Client: The target is the eukaryotic cyclin-dependent kinases regulatory subunit: MAHKQIYYSDKYFDEYYEYRHVMLPRELSKQVPKTHLMSEEEWRRLGVQQSLGWVHYMIHEPEPHILLFRRPLPKDQQK

The starting antibody Fv is: VH: QVQLQQSGPELVKPGASVKISCKASGYIFILSSISWVKQRPGEGPEWIGRIDVLLGIISSTGKFKDKATLTADKSSNTAYIHLSSLTSEDSAVYFCARPHDDQGLAYWGQGTTLTVSS VL: DIQMTQSPASLSASVGEAVTITCRLSENVYNFLAWYQQKQGKSPQLLVYRASSLAEGVPSRFSGSGSGTQFSLKINSLQPEDFGTYYCQHYYRNSSTFGGGTKLEIK

Predicted complex (target, then binder):
């Protein structure tokens, strides 16, 4: 629990989206809004670094220090 | 060091079910997926599917959709494959594996031999 | 479904020779392709990922190349420990497939 850096999960997929989750250290997790999903500007301000198009799409209630992201798969990857 | 330790060999009768475990250590379990691979004697490996261990999101081939159920237990750092309605075609070695940095399967369990005997 | 054709199915070569194994796919998988070596009775071992990146500890005599739908694994200056079976694997999106394999025997 007492980790000091931001950790990025491997990606996982369904038919339409790719997904990733990001683990925040304790001091950063205190800055996560409890009432809304973060905009790109908001999560980049926390220090999360990832390419364009990722959307904070759901709050993980049991472990709020884990941020859940997804983005649409490109058209050429959707079969 | 990353280790995936699988449960021991299974000898079962046709029609039964079996659950094979894969205990992970040496990394933060929720940061990587677990894939399962089937290999019959004399044949190449066959990818069954992959589970995201945080949310239980599964990607699998259609061939195994009704045969294999993938689960994970975060509290024990263990992934499972449940194989149902076993036939002789299910006799194989089953591996768990995980990628390194979203790339090829870098870490493999030792394999679990399943023998379905009539 | 993405079809994979790996060739040749078997190959004999002498120590010191170079060999090339190819993998063709029915659809573009970009660089999401890996190569594995498997010894009898053992788990596969990752050799190459992202088409051309060597996995940790893999000797530089191994090299991968290609992109899209055609990929190759080359082994230069073949060593006795290189015999075994080699597999390609794509891991594009939410699916994966292994090639049929190439059994490499050392003369």
């Amino acid at each position: 629990m007492a980790h000091k850096q931001i950790y990025y999960s491997d990606k996982y997929f369904d038919e339409y989206y790719e997904y990733r989750h990001v683990m925040l250290p304790r001091e950063l997790s205190k800055q996560v809004p409890k009432t809304h999903l973060m905009s790109e500007e908001e999560w980049r301000r926390l220090g999360v670094q990832q390419s364009l198009g990722w959307v904070h799409y759901m709050i993980h209630e049991p472990e709020p220090h884990i941020l859940l992201f997804r983005r649409p798969l490109p058209k050429d990857q959707q079969k | 060091q990353v280790q995936l330790q699988q449960s021991g060999p299974e000898l079962v009768k046709p029609g039964a079910s079996v659950k094979i475990s894969c205990k992970a250590s040496g990394y933060i379990f929720i940061l990587s997926s677990i894939s399962w691979v089937k290999q019959r004697p004399g044949e190449g490996p066959e990818w069954i599917g992959r589970i995201d261990v945080l949310l239980g999101i599964i990607s699998s081939t259609g061939k195994f959709k009704d045969k294999a159920t993938l689960t994970a237990d975060k509290s024990s750092n263990t992934a499972y494959i449940h194989l149902s309605s076993l036939t002789s075609e299910d006799s194989a070695v089953y591996f768990c594996a995980r990628p390194h940095d979203d790339q090829g399967l870098a870490y493999w369990g030792q394999g679990t031999t399943l023998t379905v005997s009539s | 479904d993405i079809q994979m054709t790996q060739s040749p199915a078997s190959l004999s070569a002498s120590v010191g020779e170079a060999v090339t194994i190819t993998c063709r796919l029915s659809e573009n998988v970009y660089n999401f392709l890996a190569w594995y070596q498997q010894k009898q009775g053992k788990s596969p071992q990752l050799l190459v990922y992202r088409a051309s990146s060597l996995a940790e500890g893999v000797p530089s005599r191994f090299s991968g190349s290609g992109s899209g739908t055609q990929f190759s694994l080359k082994i230069n200056s073949l060593q006795p420990e290189d015999f075994g079976t080699y597999y390609c694997q794509h891991y594009y999106r939410n699916s994966s497939t292994f090639g049929g394999g190439t059994k490499l025997e050392i003369k």

Consultant: All structures and outcomes here are computed predictions, untested by experiment.

Client: With each chain numbered sequentially, H: and L: marking the binder's heavy and light chains, and target residues unprefixed, what does L:F32->W in CDR-L1 do?

Consultant: It is predicted to bind more weakly. The larger ring reaches F13 and Q77, where phenylalanine has no steady partner. However, H:I30 and H:S59 lose hydrogen bonds to the target, which may outweigh that gain.

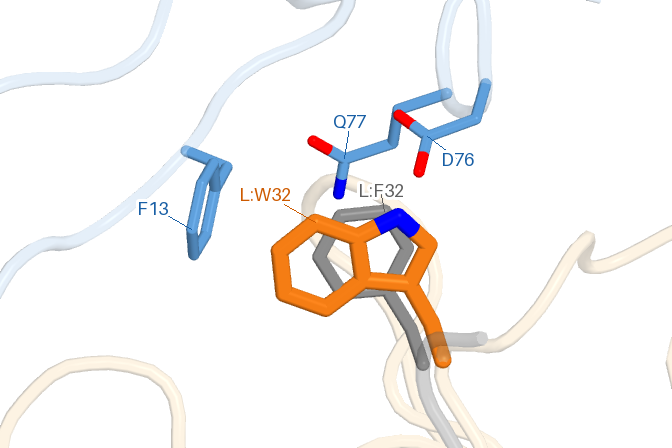
L:F32->W near F13, D76 and Q77, with the old side chain overlaid in gray, the new in orange and target residues in blue. The close-ups each come from a single predicted structure, whose polar contacts are dashed; the text counts only contacts that most of the models share.

Client: And H:D101->S in CDR-H3?

Consultant: Predicted binding is weaker. Either side chain only grazes D10, so local contacts don't explain it, though the same two hydrogen bonds disappear.

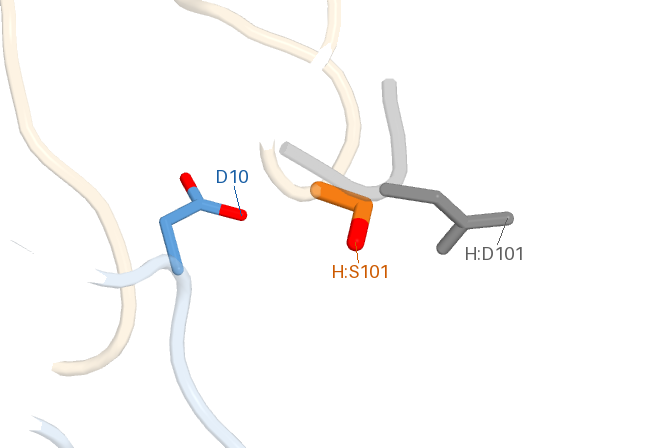
H:D101->S beside D10.

Client: What about L:N94->T in CDR-L3?

Consultant: This variant underperforms in silico. The branched threonine rests against D14 instead of F13, and H:S59 loses its hydrogen bond to the F13 backbone, possibly loosening the hold on that loop.

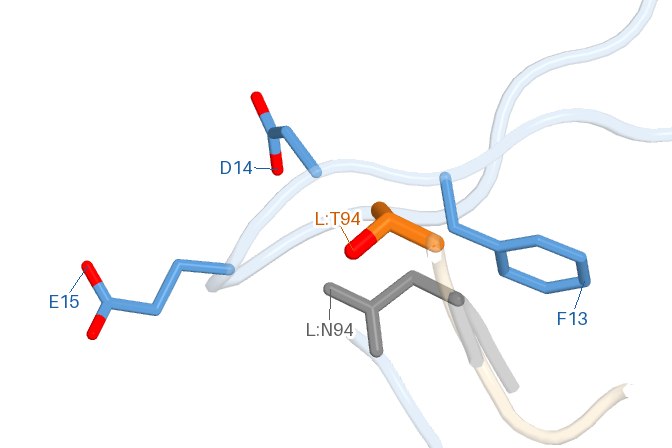
L:N94->T with F13, D14 and E15.

Client: How does H:S32->N + H:S33->D in CDR-H1 fare?

Consultant: It is expected to be a far weaker binder, with no reliable pose. Beforehand, H:S32 hydrogen-bonds to D10 and H:S33 lies near it. Added bulk or charge repulsion there could be responsible.

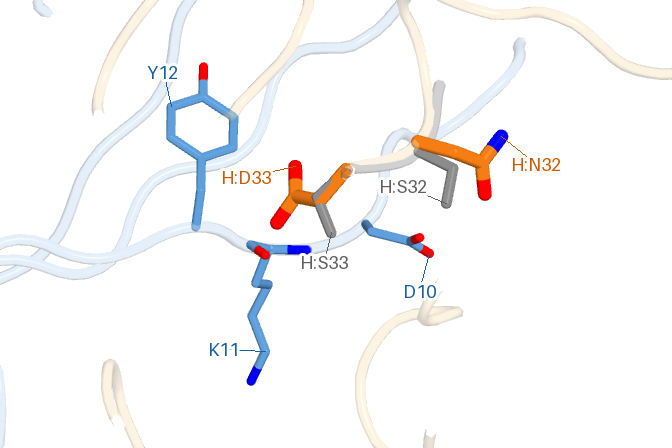
H:S32->N + H:S33->D laid onto the earlier pose, near D10, K11 and Y12.

Client: And H:L31->K + H:I57->L, in CDR-H1 and CDR-H2?

Consultant: Predicted binding is far weaker, and the pose is uncertain. H:L31 normally nestles against Y7, S9 and M23, and H:I57 against Y12. A charge may suit the first, largely nonpolar patch poorly, but neither change is isolated.

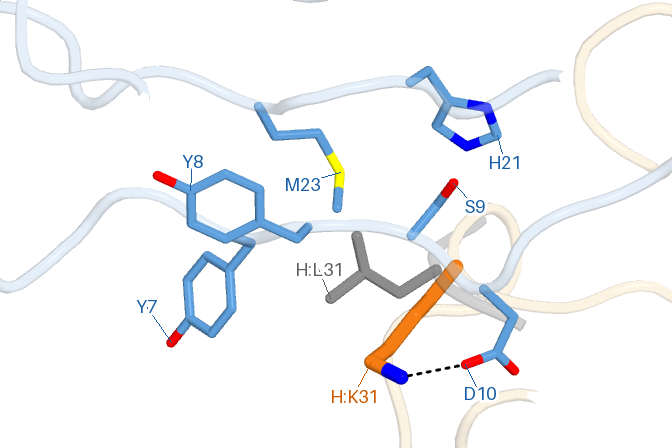
H:L31->K among Y7, S9, D10 and M23.

Client: What of H:I57->M + L:N94->D?

Consultant: It underperforms badly in silico and cannot be placed with confidence. The original residues touch Y12 and F13, respectively. Repulsion between the new aspartate and nearby D14 and E15 is one possible cause.

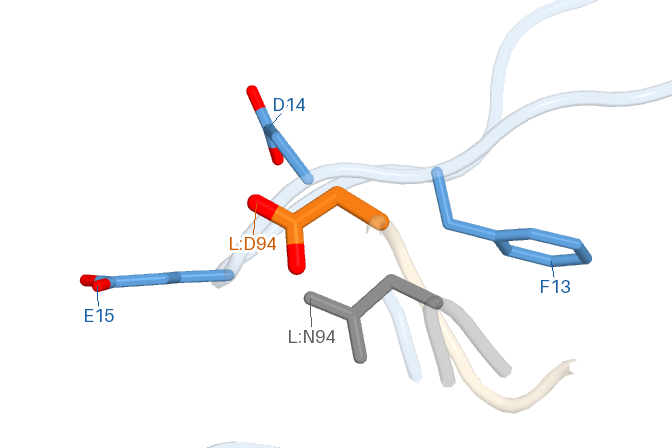
L:N94->D near F13, D14 and E15.

Client: How about H:D102->K + L:Y92->W, in the two CDR3 loops?

Consultant: The pair is predicted to bind far more weakly, without a dependable pose. H:D102 sits near the like-charged D10, so lysine might seem suitable. Yet that aspartate also packs and hydrogen-bonds with D10 and K11, while L:Y92 leans on Q77, and either arrangement may be disturbed.

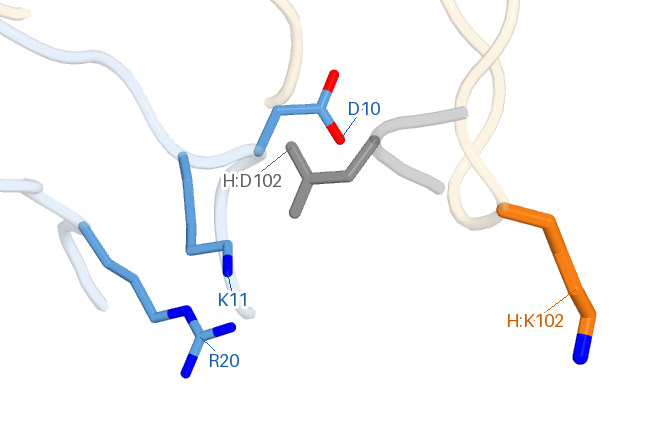
H:D102->K laid onto the earlier pose, near D10, K11 and R20.

Client: And H:D102->Y + L:Y92->S?

Consultant: Predicted binding is again far weaker, with the placement unresolved. Both H:D102 replacements are bulkier and might crowd the target loop, though losing the tyrosine beside Q77 could also matter.

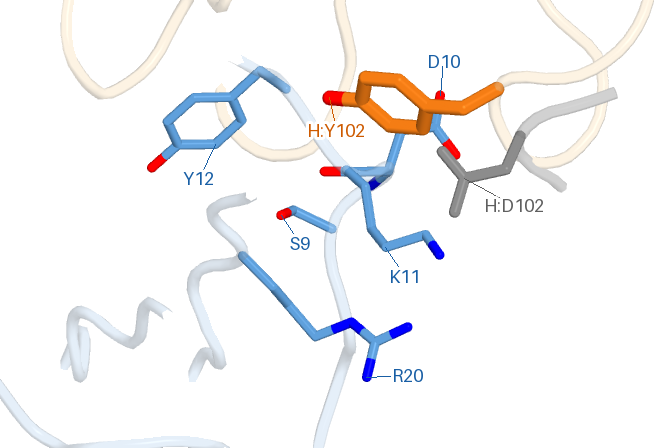
H:D102->Y laid onto the earlier pose, near D10, K11, Y12 and R20.

Client: What happens with H:L31->D + L:Y92->L?

Consultant: A much weaker binder is expected, and no trustworthy pose emerges. Aspartate would poorly replace leucine's packing against Y7 and M23, but the ring beside Q77 goes too, so the cause is unclear.

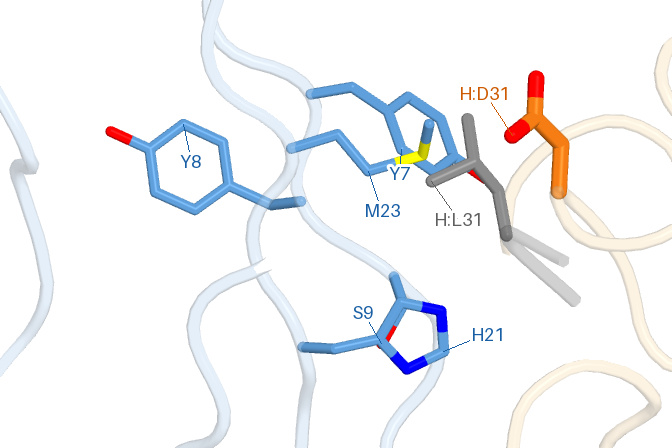
H:L31->D near Y7, S9 and M23.

Client: What about H:D52->V in CDR-H2?

Consultant: It is predicted to bind more tightly and replaces the starting design as the best design so far. Both residues contact Y12, but nonpolar valine probably suits the ring better. Elsewhere, H:R98 gains a salt bridge to D10, and the backbone hydrogen bond to D10 passes from H:D102 to H:D101. The H:S59 bond vanishes here too, so its loss alone is unlikely to explain the earlier setbacks.

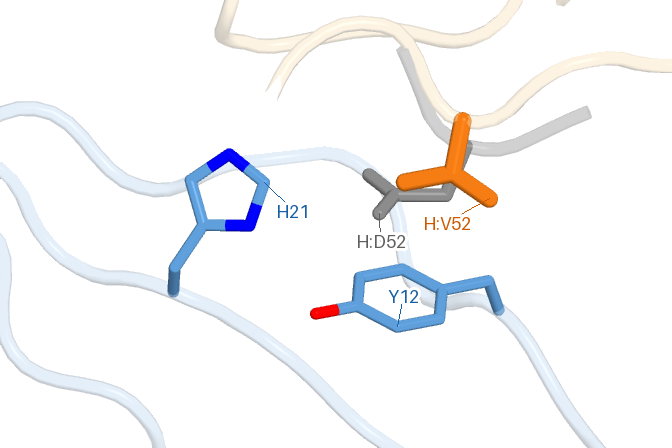
H:D52->V beside Y12 and H21.

Client: On that background, how does H:L31->D + H:R98->V do?

Consultant: Predicted binding is far weaker. The aspartate still touches Y7 and hydrogen-bonds to the target's H3, but leucine's S9 contact and backbone bond to D10 are gone. Valine in CDR-H3 removes the D10 salt bridge, and the framework's H:K74 loses its bridge to E63. Both changes plausibly contribute.

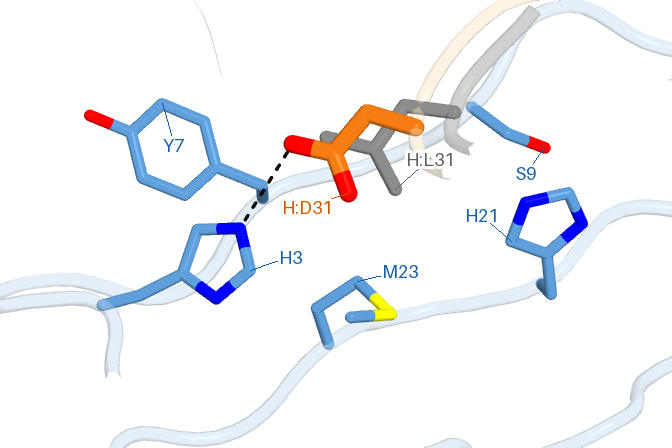
H:L31->D with target residues H3, Y7, S9 and M23.

Client: And H:I57->V?

Consultant: Predicted binding is about the same, so the change is not kept. Isoleucine by now only brushes Y12, and the shorter valine has no steady contact, suggesting there is little to lose.

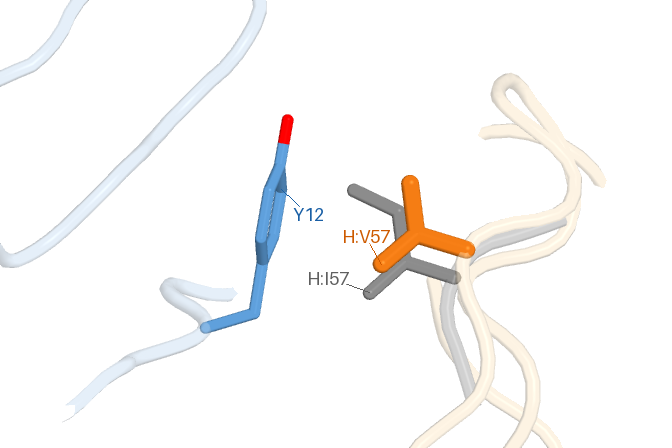
H:I57->V near Y12.

Client: What does H:L54->N in CDR-H2 do?

Consultant: It underperforms by a wide margin in silico. Leucine spans H21, H60 and I66, whereas asparagine retains only H21. This patch appears to need nonpolar bulk. A salt bridge from H:D102 to K11 is also lost.

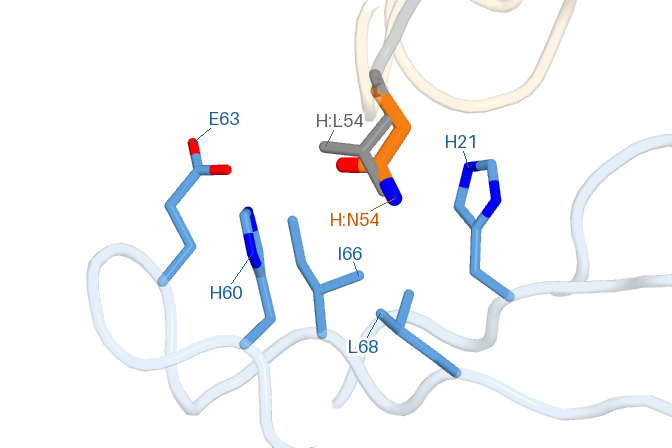
H:L54->N among H21, H60, E63, I66 and L68.

Client: How about H:P99->R in CDR-H3 + L:F32->W?

Consultant: This is expected to be a stronger binder, and both changes carry forward. Proline touches D10, while the long arginine lies against F13, as does the tryptophan. H:R50 gains a hydrogen bond to the F13 backbone and H:H100 one to D10, although H:S32 and H:D101 lose theirs to D10. Tryptophan alone underperforms in the starting design, so arginine or the new context may matter, but arginine is never tested separately.

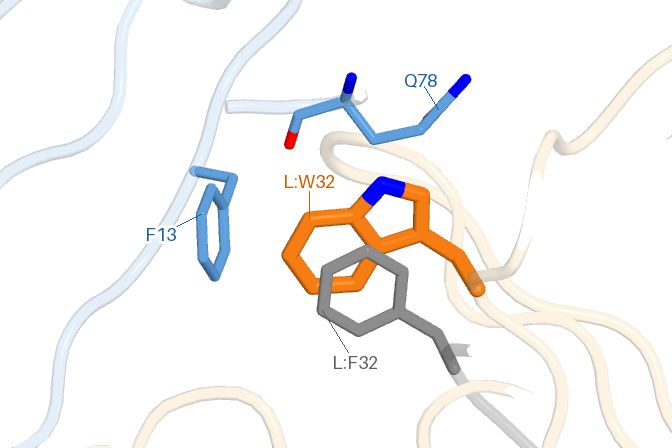
L:F32->W with F13 and Q78.

Client: What does L:N94->T do in this setting?

Consultant: It performs about equally in silico, and asparagine stays. Both residues now contact D14, so threonine no longer costs this position an F13 contact. L:R93 picks up K79 while L:W32 lets go of F13.

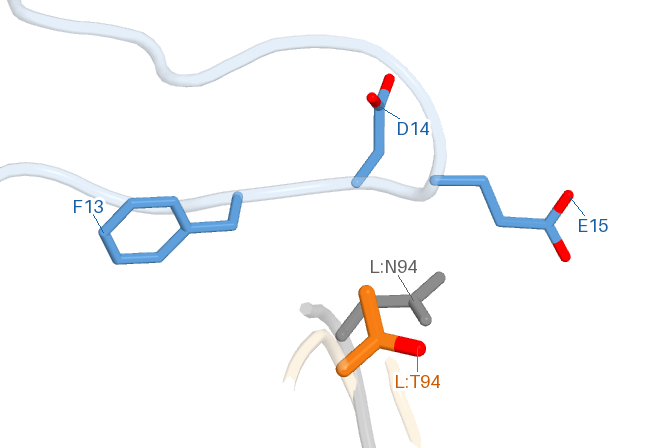
L:N94->T beside F13, D14 and E15.

Client: And L:W32->R?

Consultant: Predicted binding hardly moves, so tryptophan remains. Arginine gives up F13 and finds no steady partner. New hydrogen bonds from L:Y30 and L:R93 to the backbones of D76 and Q77 may compensate.

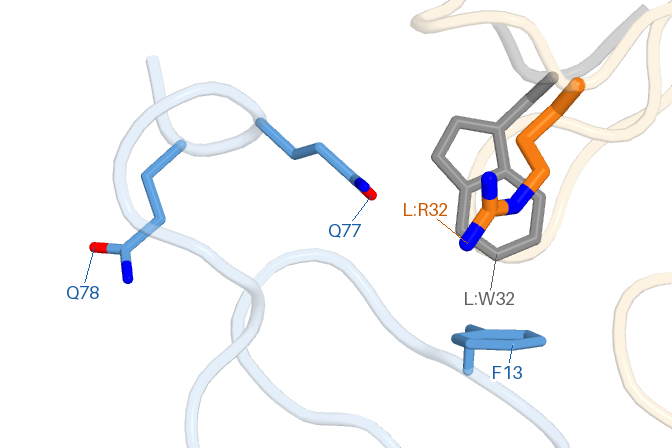
L:W32->R near F13, Q77 and Q78.

Client: What about L:Y92->F?

Consultant: It outperforms the best design so far in silico and is kept. Tyrosine at this stage only skims Q78, whereas phenylalanine settles against Q77. Dropping the hydroxyl may let the target's tail fit more closely: L:W32 hydrogen-bonds to Q77, and L:Y30 and L:R93 to the backbones of D76 and Q77.

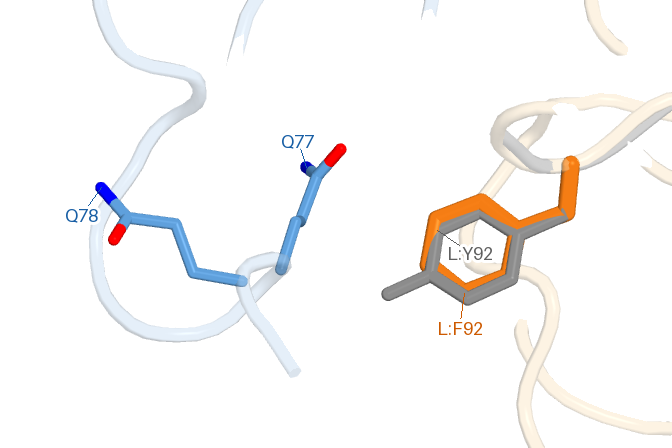
L:Y92->F beside Q77 and Q78.

Client: Which design is best overall?

Consultant: The one carrying H:D52->V + H:P99->R + L:F32->W + L:Y92->F, which is predicted to bind far more tightly than the start, with a confidently modelled interface: VH: QVQLQQSGPELVKPGASVKISCKASGYIFILSSISWVKQRPGEGPEWIGRIVVLLGIISSTGKFKDKATLTADKSSNTAYIHLSSLTSEDSAVYFCARRHDDQGLAYWGQGTTLTVSS VL: DIQMTQSPASLSASVGEAVTITCRLSENVYNWLAWYQQKQGKSPQLLVYRASSLAEGVPSRFSGSGSGTQFSLKINSLQPEDFGTYYCQHYFRNSSTFGGGTKLEIK

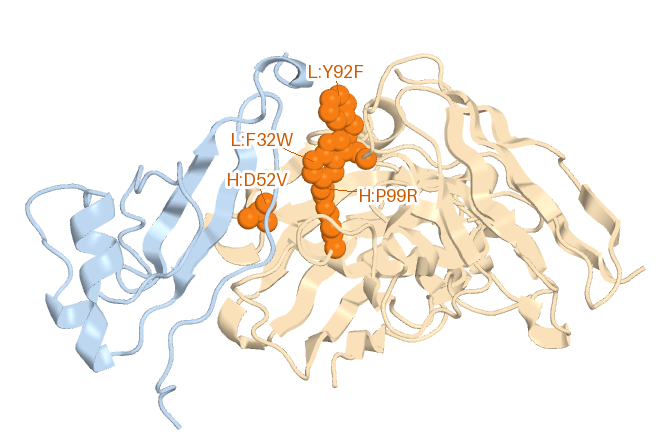
The final complex, with the target pale blue, the binder pale orange and the changed side chains as orange spheres.

Client: What does this target want from a binder?

Consultant: The predictions favor nonpolar heavy-chain side chains over the Y7, H21, M23, I66 and L68 surface, supplied by H:I28, H:I30, H:L31, H:L54 and H:L55, with H:V52 against Y12. They favor polar partners for the acids: H:R98 and H:H100 for D10, and H:K74 for E63. H:R99 and L:W32 offer broad, flat groups to F13, though the tryptophan seems replaceable. L:F92 gives Q77 a plain aromatic ring while its neighbors hydrogen-bond to the tail.

They disfavor polar asparagine at H:L54. On the less certain evidence of paired changes, they also disfavor a charge at H:L31, added bulk or acid at H:S32 and H:S33, large replacements for H:D102, and removing the H:R98 salt bridge.